Scientist: The target is a carbonic anhydrase from Mycobacteroides, and the binder is a nanobody, numbered sequentially along its chain.

Target: MNRRALLLSGITLVAVAACERDSTTAVTTEPSPGHSDPLEALKAGNARFAGGQMAHPHQSPSRRAELTGDQDPMAIVFSCIDSRVPPEIVFDQGLGDLFVVRTGAQDYDALIEGSIEYGAVMDHTPLMVVLGHQRCGAVTAAVKSLEQHNPAPAHLADIVEALKPAYLRAKQARQNSLDDLIEGTIRAQIQLTVNALRADPPLASNTKNNELRIVGAYYTLDTGVVSWLDQ

Starting binder: EVQLVESGGGVVQPGGSLRLSCAASGFTLSTYKVYWYRQAAGIERELIASILRAGFINYVDSVKGRFTISRDNSENTMYLQMNSLRAEDTGLYYCAAFRREGYYPPEKYWGQGTLVTVSS

In silico complex, binder last:
Amino acid sequence: MNRRALLLSGITLVAVAACERDSTTAVTTEPSPGHSDPLEALKAGNARFAGGQMAHPHQSPSRRAELTGDQDPMAIVFSCIDSRVPPEIVFDQGLGDLFVVRTGAQDYDALIEGSIEYGAVMDHTPLMVVLGHQRCGAVTAAVKSLEQHNPAPAHLADIVEALKPAYLRAKQARQNSLDDLIEGTIRAQIQLTVNALRADPPLASNTKNNELRIVGAYYTLDTGVVSWLDQ
Amino acid sequence: EVQLVESGGGVVQPGGSLRLSCAASGFTLSTYKVYWYRQAAGIERELIASILRAGFINYVDSVKGRFTISRDNSENTMYLQMNSLRAEDTGLYYCAAFRREGYYPPEKYWGQGTLVTVSS
């Protein structure tokens, strides 16, 4: 007797026909046209990351090939250099999805300001996120330096000076501990940076005509959750 | 020659519907970001809807749920379906398309506009 009949039941041809599984949307029954806006996409991606259900979108060789000639990121993320807070991972995004600028405590000078503006000015990227994080090392170092009146070495002193307005704002609120002062400074830094970028002339023009939305966010190391400010 | 041409504007009563079209020639629309803007009298032109190349769609709150932006790549045309029109929707409607070519300065291609008037 031939053994052929049992082989027909094991074929999952749908998976082969849907070999373009690089998209998180899959080939399934999506209820209607239209896609989430960029901010909703970041929120959904962070929910997947924090919940341990990462989709790892847009990481295939075919996605890499699509991008050789151009890119169209949905957001600019300005965040810290901290190795625990890579934006693509925290938001579960892939190649070509984000412009990413990272500096100590997401502070900036004129050259870094040009990098932050690039996507909005040159590519009309519709969303900009200023992402601070819990127990930021740069903010911790700056708060300790300012509390002890000890200058930081070399160009780390420039980071401390840039953080001083956020430190002073946090210090005006009564803080019960050094840790509370550090966290208050982190949150103040996010808000002051958002305010400064909203007032930046090329960015202010884009926010005025609805082309750009600028938001602040705070990443909690303990949970993996991003909290959104002033949405 | 690169060109965007809007059509479908007109006079409509409140609560009515219009479908705007924007036909592209001289370039392939599917490789571009596409936009609809409107300009009411005495107001600066504002973005109301867009489609990124990755397929993300943005609407401003004032049109969300009433307007639908779409693109038909076989017709090289983008659309704006406008439902439940209100008097404040009156204005000039412009389509635009953008793709960064790696050269400076980056500019959008613009249509010349089509007038929508919502009045009884």

What is the site like?

Colleague: It spans loops and helices, mixing acidic target residues (Asp70, Asp72, Asp123, Glu211) with nonpolar ones (Pro38, Ala41, Met74, Met122, Pro126). All structures and outcomes here are computed predictions, untested by experiment.

Scientist: The first trial changes Pro106 to Tyr in CDR3, where proline grazes target Val121 and Met122. Would that hurt binding?

Colleague: No, no real effect is predicted, so the start remains the working design. Tyrosine rests against target Met122 and its backbone hydrogen-bonds to His124, but binder Lys33 loses its salt bridge to target Asp123. The gains and losses may cancel.

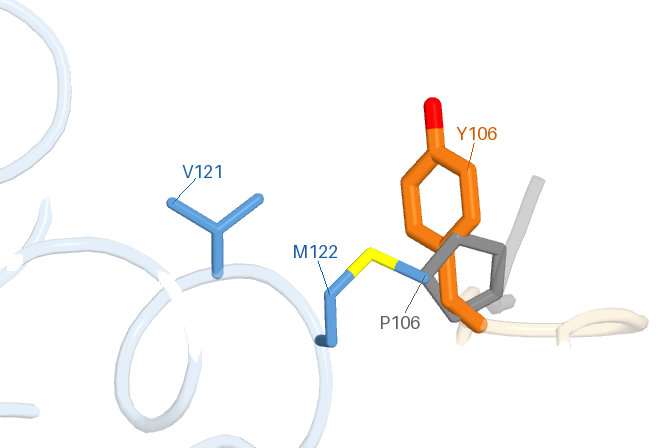
Pro106 to Tyr beside target Val121 and Met122, with the old side chain gray, the new one orange and target residues blue. Only one of the repeated predictions is pictured each time, with dashes for its possible hydrogen bonds; the discussion ignores those that don't recur across predictions.

Scientist: In CDR2, Phe56 lies against target Ala41 and Met74. Can I order Phe56 to Tyr without worrying about losing binding?

Colleague: Yes, binding is expected to improve, and the edit is kept. Tyrosine retains those contacts and adds target Pro31 and Pro38, probably covering this nonpolar patch more fully.

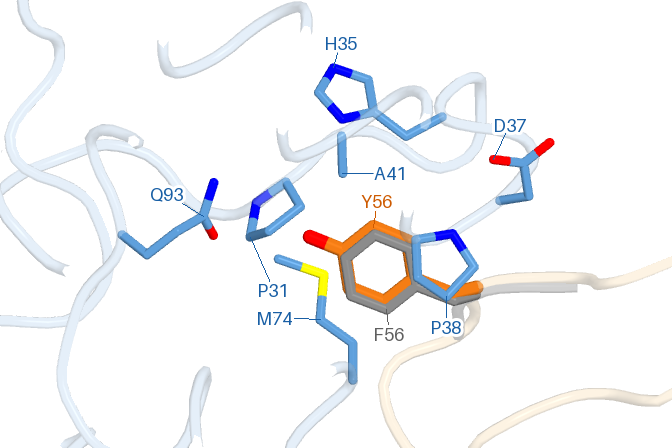
Phe56 to Tyr with target Pro31, Pro38, Ala41 and Met74.

Scientist: In CDR3, Phe98 contacts target Asp123 and His124, and Pro106 now meets Met122. Does Phe98 to Arg with Pro106 to Ser bind more tightly than the working design?

Colleague: No, predicted binding is far weaker. Arginine still meets target His124 and hydrogen-bonds to the Met122 backbone, while serine has no lasting contact. Lost ring packing could explain it, though either edit might be responsible.

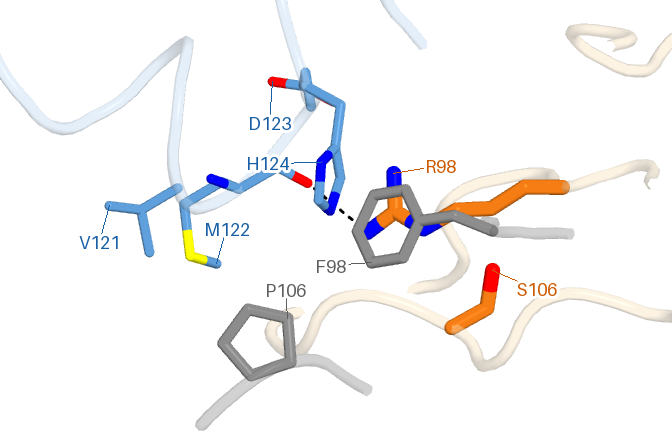
Phe98 to Arg and Pro106 to Ser near target Met122, Asp123 and His124.

Scientist: Lys33 in CDR1 forms salt bridges with target Asp72 and Asp123. Is Lys33 to Arg, with Phe98 to Ala removing the ring beside target His124, the better binder?

Colleague: No, it is predicted to be much worse. Arginine preserves both bridges, whereas alanine loses steady contact. That points toward the missing ring, without isolating it.

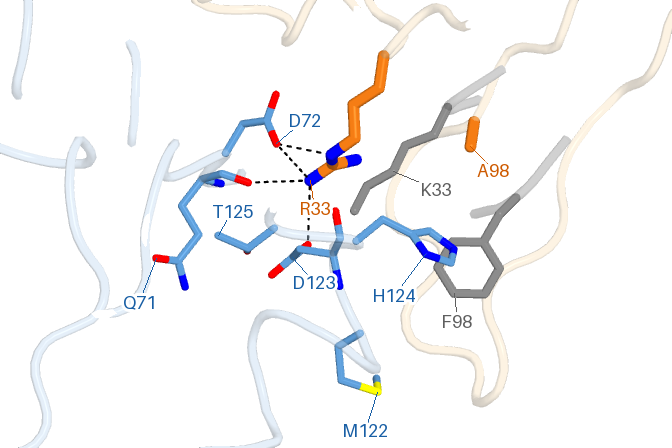
Lys33 to Arg and Phe98 to Ala near target Asp72, Asp123 and His124.

Scientist: Lys33 to Tyr replaces that same bridging lysine, alongside Ile57 to Tyr in CDR2, where the backbone hydrogen-bonds to target Ser36. Does the pair strengthen or weaken binding?

Colleague: It is predicted to weaken it greatly. No reliable bound arrangement emerges, so contacts cannot tell us why.

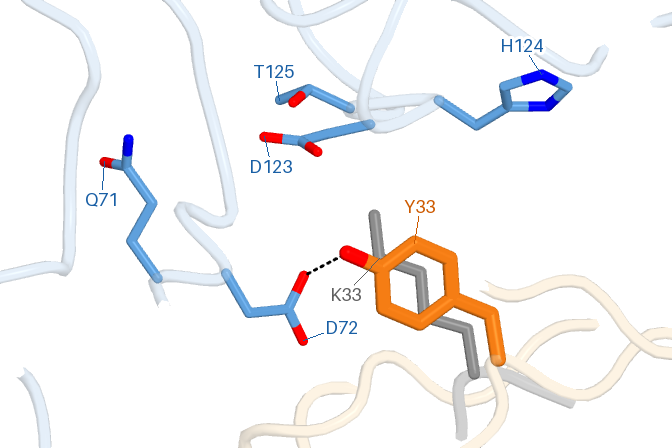
Lys33 to Tyr with target Asp72 and Asp123.

Scientist: Another trial at that lysine pairs Lys33 to Asn with Asn58 to Thr, at a CDR2 position touching target Pro38. Would that hurt?

Colleague: No, it is predicted to help, actually, and both edits join the working design. Asn33 hydrogen-bonds to target Asp72, while Thr58 reaches Pro126 as well as Pro38. The lysine's bridges appear dispensable here, but neither edit can take sole credit.

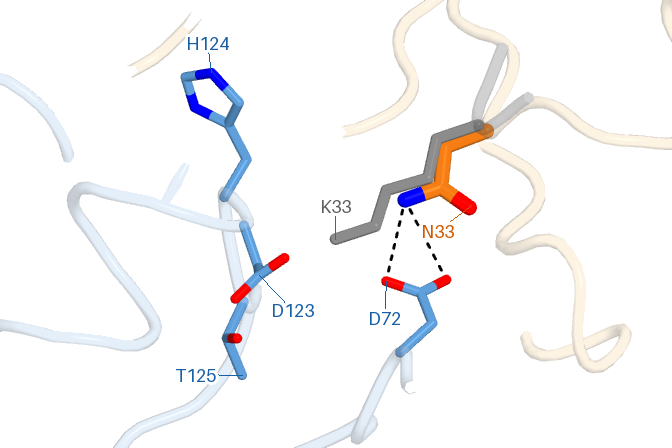
Lys33 to Asn with target Asp72 and Asp123.

Scientist: Can I order Phe98 to Ser alone, replacing the ring against target Asp123 and His124, without losing binding?

Colleague: No, binding is expected to drop. Serine only brushes target His124, and binder Arg100 loses its packing against Met122. Together with the arginine and alanine variants, this suggests the aromatic ring matters.

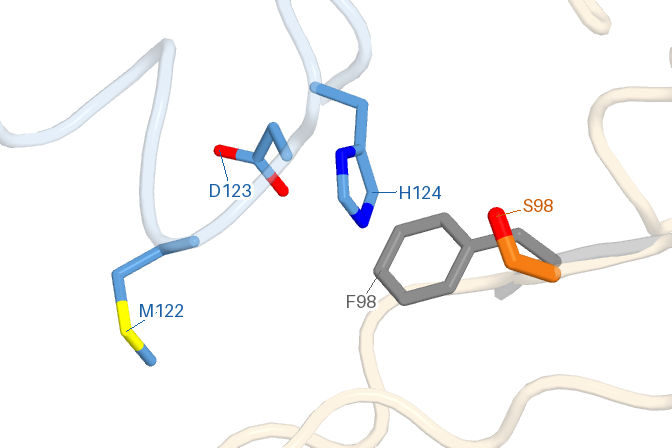
Phe98 to Ser near target Met122, Asp123 and His124.

Scientist: Arg99 in CDR3 makes only glancing contact with target Asp70. Does Arg99 to Tyr bind more tightly?

Colleague: No, modelled binding is weaker. Tyrosine finds no stable partner. Losing positive charge near an acidic surface may matter, though such sparse contacts explain little.

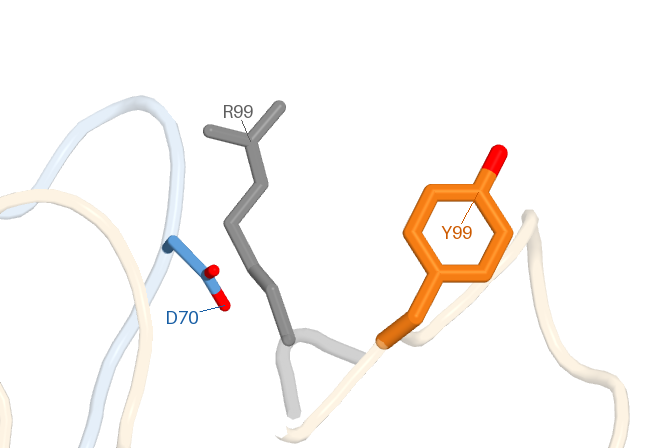
Arg99 to Tyr beside target Asp70.

Scientist: In CDR2, Leu52 sits against target Met74 and Pro126, while Ile57 now skims Ser36, Asp37 and Pro38. Is Leu52 to Met with Ile57 to Leu the better binder?

Colleague: Yes, it is predicted better, and both edits carry forward. Met52 keeps leucine's partners and adds target Asp72, and Leu57 meets His35. Methionine's flexible reach may help, despite binder Glu44 losing a salt bridge to target Lys208 and binder Thr58 leaving Pro126.

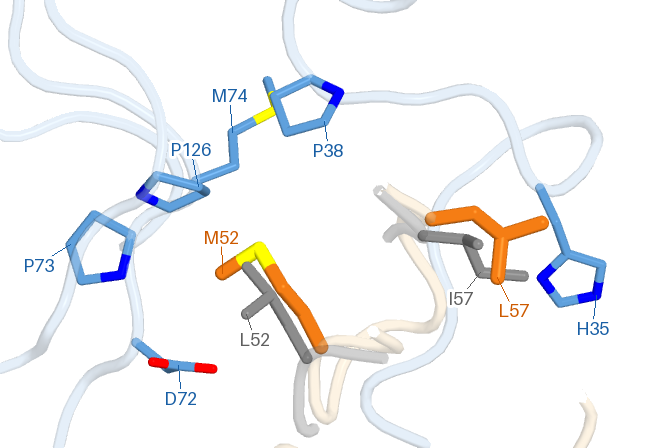
Leu52 to Met and Ile57 to Leu with target His35, Asp72, Met74 and Pro126.

Scientist: Does changing Leu57 to Ile again, where leucine leans on target His35, strengthen or weaken binding?

Colleague: Neither; predicted binding stays about the same, and Leu57 remains. Isoleucine hardly reaches target His35, Ser36 and Asp37, which suggests binder Met52 supplies most of the preceding gain.

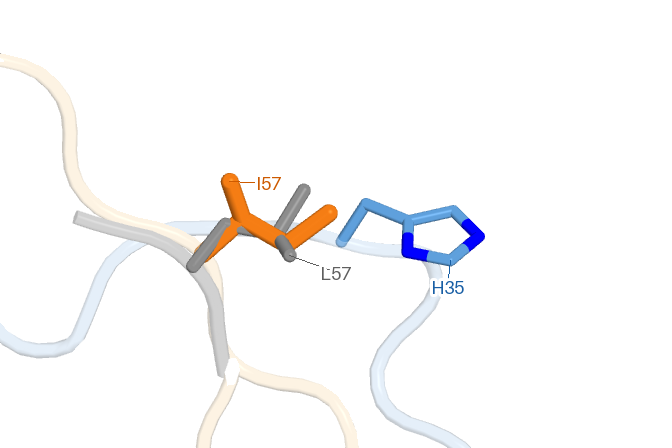
Leu57 to Ile beside target His35.

Scientist: Would Leu57 to Thr, at that same His35 contact, hurt when combined with Pro105 to Tyr in CDR3, where proline touches target Met122?

Colleague: No, the prediction shows no real effect, so the working design stands. The binder shifts, threonine lightly touches target Ser36 through Pro38, and tyrosine makes no consistent contact. Neither replaced side chain seems essential.

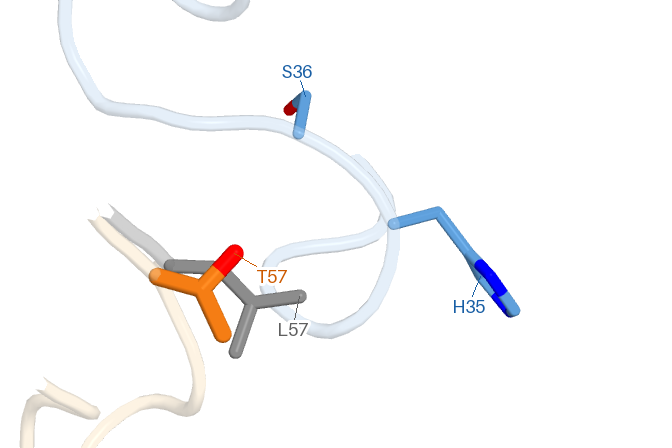
Leu57 to Thr near target His35 and Ser36.

Scientist: The backbone of Gly55 in CDR2 hydrogen-bonds to target His35. Can I safely order Gly55 to Leu?

Colleague: No, predicted binding falls. The bond disappears and leucine merely grazes target Ser36, although binder Arg53 gains contacts with target Gln71 and Asp72. Glycine may permit a loop shape that leucine disfavors.

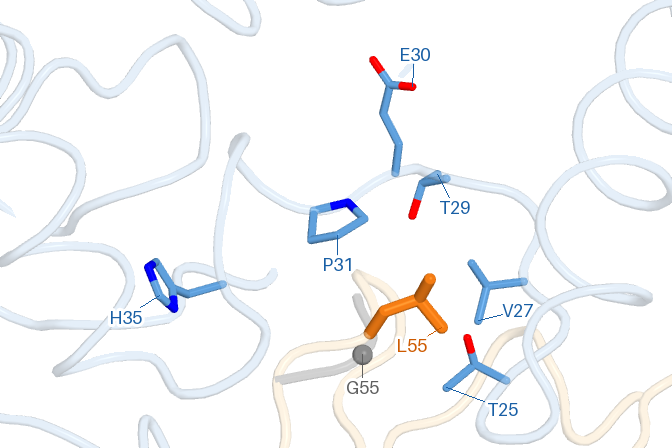
Gly55 to Leu near target Glu30, Pro31 and His35.

Scientist: Tyr56 covers target Pro38, Ala41 and Met74, and binder Arg99 now forms a salt bridge with Asp70. Does Tyr56 to Met with Arg99 to Lys bind more tightly?

Colleague: No, computed binding is weaker. The binder moves, with methionine keeping those partners and lysine scarcely reaching target Asp70. The cost could come from the lost ring, the lost bridge or both.

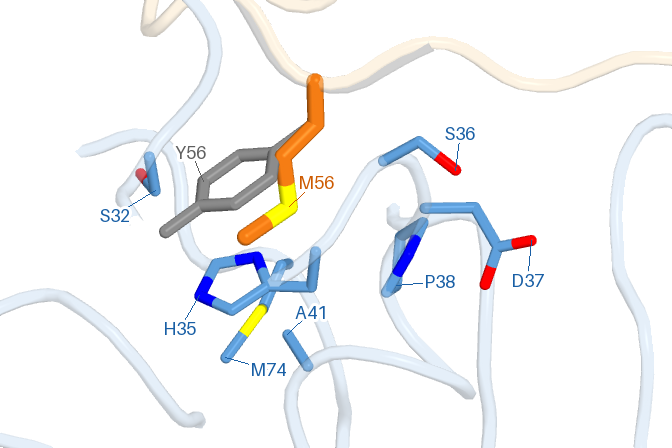
Tyr56 to Met near target Pro38, Ala41 and Met74, with the old binder laid onto the new pose.

Scientist: On that same patch, is Tyr56 to Pro the better binder?

Colleague: No, it is predicted to be far worse. Proline touches only target Pro38, the binder shifts, and its Arg99 loses the Asp70 bridge. Proline probably covers too little and may distort the loop.

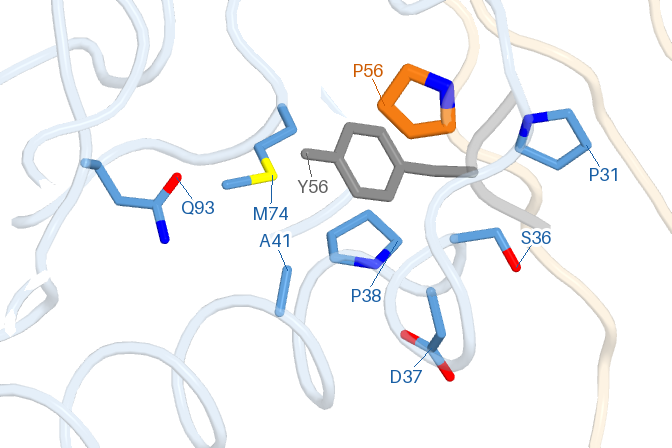
Tyr56 to Pro near target Pro38, Ala41 and Met74.

Scientist: Met52 contacts target Asp72, Met74 and Pro126. Arg100 in CDR3 hydrogen-bonds to target Tyr118, lies against Met122 and forms a salt bridge with Asp123. Does Met52 to Lys with Arg100 to Asn strengthen or weaken binding?

Colleague: It is predicted to weaken it. Lysine keeps methionine's partners and adds a salt bridge to target Asp72. Asparagine touches target Met122 and hydrogen-bonds to Asp123, but loses arginine's bridge and Tyr118 bond. Those losses, or placing charge beside nonpolar residues, may be responsible.

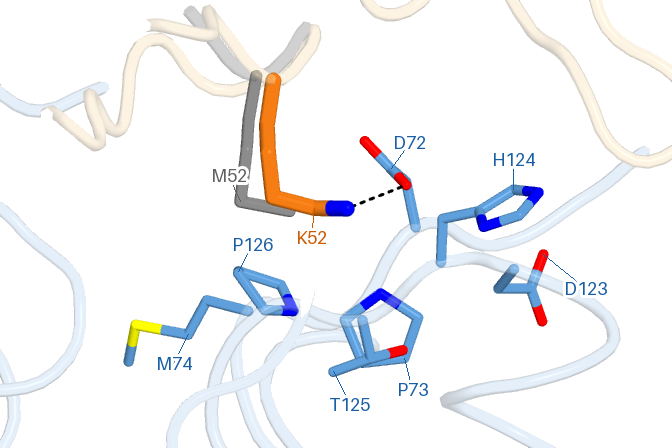
Met52 to Lys with target Asp72, Met74 and Pro126.

Scientist: Which design ranks best overall?

Colleague: The one carrying Lys33 to Asn, Leu52 to Met, Phe56 to Tyr, Ile57 to Leu and Asn58 to Thr. It is predicted to bind far better than the start, with a confidently modelled interface.

Its sequence: EVQLVESGGGVVQPGGSLRLSCAASGFTLSTYNVYWYRQAAGIERELIASIMRAGYLTYVDSVKGRFTISRDNSENTMYLQMNSLRAEDTGLYYCAAFRREGYYPPEKYWGQGTLVTVSS

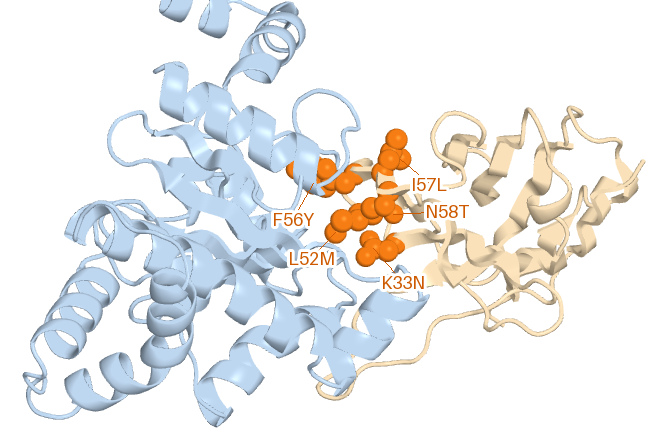
The whole final complex, with the target pale blue, the binder pale orange and side chains that differ from the start as orange spheres.

Scientist: So what does this target want from a binder?

Colleague: The predictions favor aromatic rings at binder positions 56 and 98: tyrosine over target Pro38, Ala41 and Met74, and phenylalanine against Asp123 and His124. They also favor flexible, nonpolar methionine at binder position 52, glycine at 55, and Asn33 together with Thr58. Arginines at 99 and 100 appear to suit the target's acidic Asp70 and Asp123. Binder framework residues Tyr37, Glu46, Leu47 and Val60 meet target Asn209 through Glu211, though no trial varies them.

Binder positions 57, 105 and 106 tolerate some change. The predictions argue against removing either aromatic ring, adding bulk at 55 or giving up those arginines, although the evidence for Arg100 comes only from paired edits.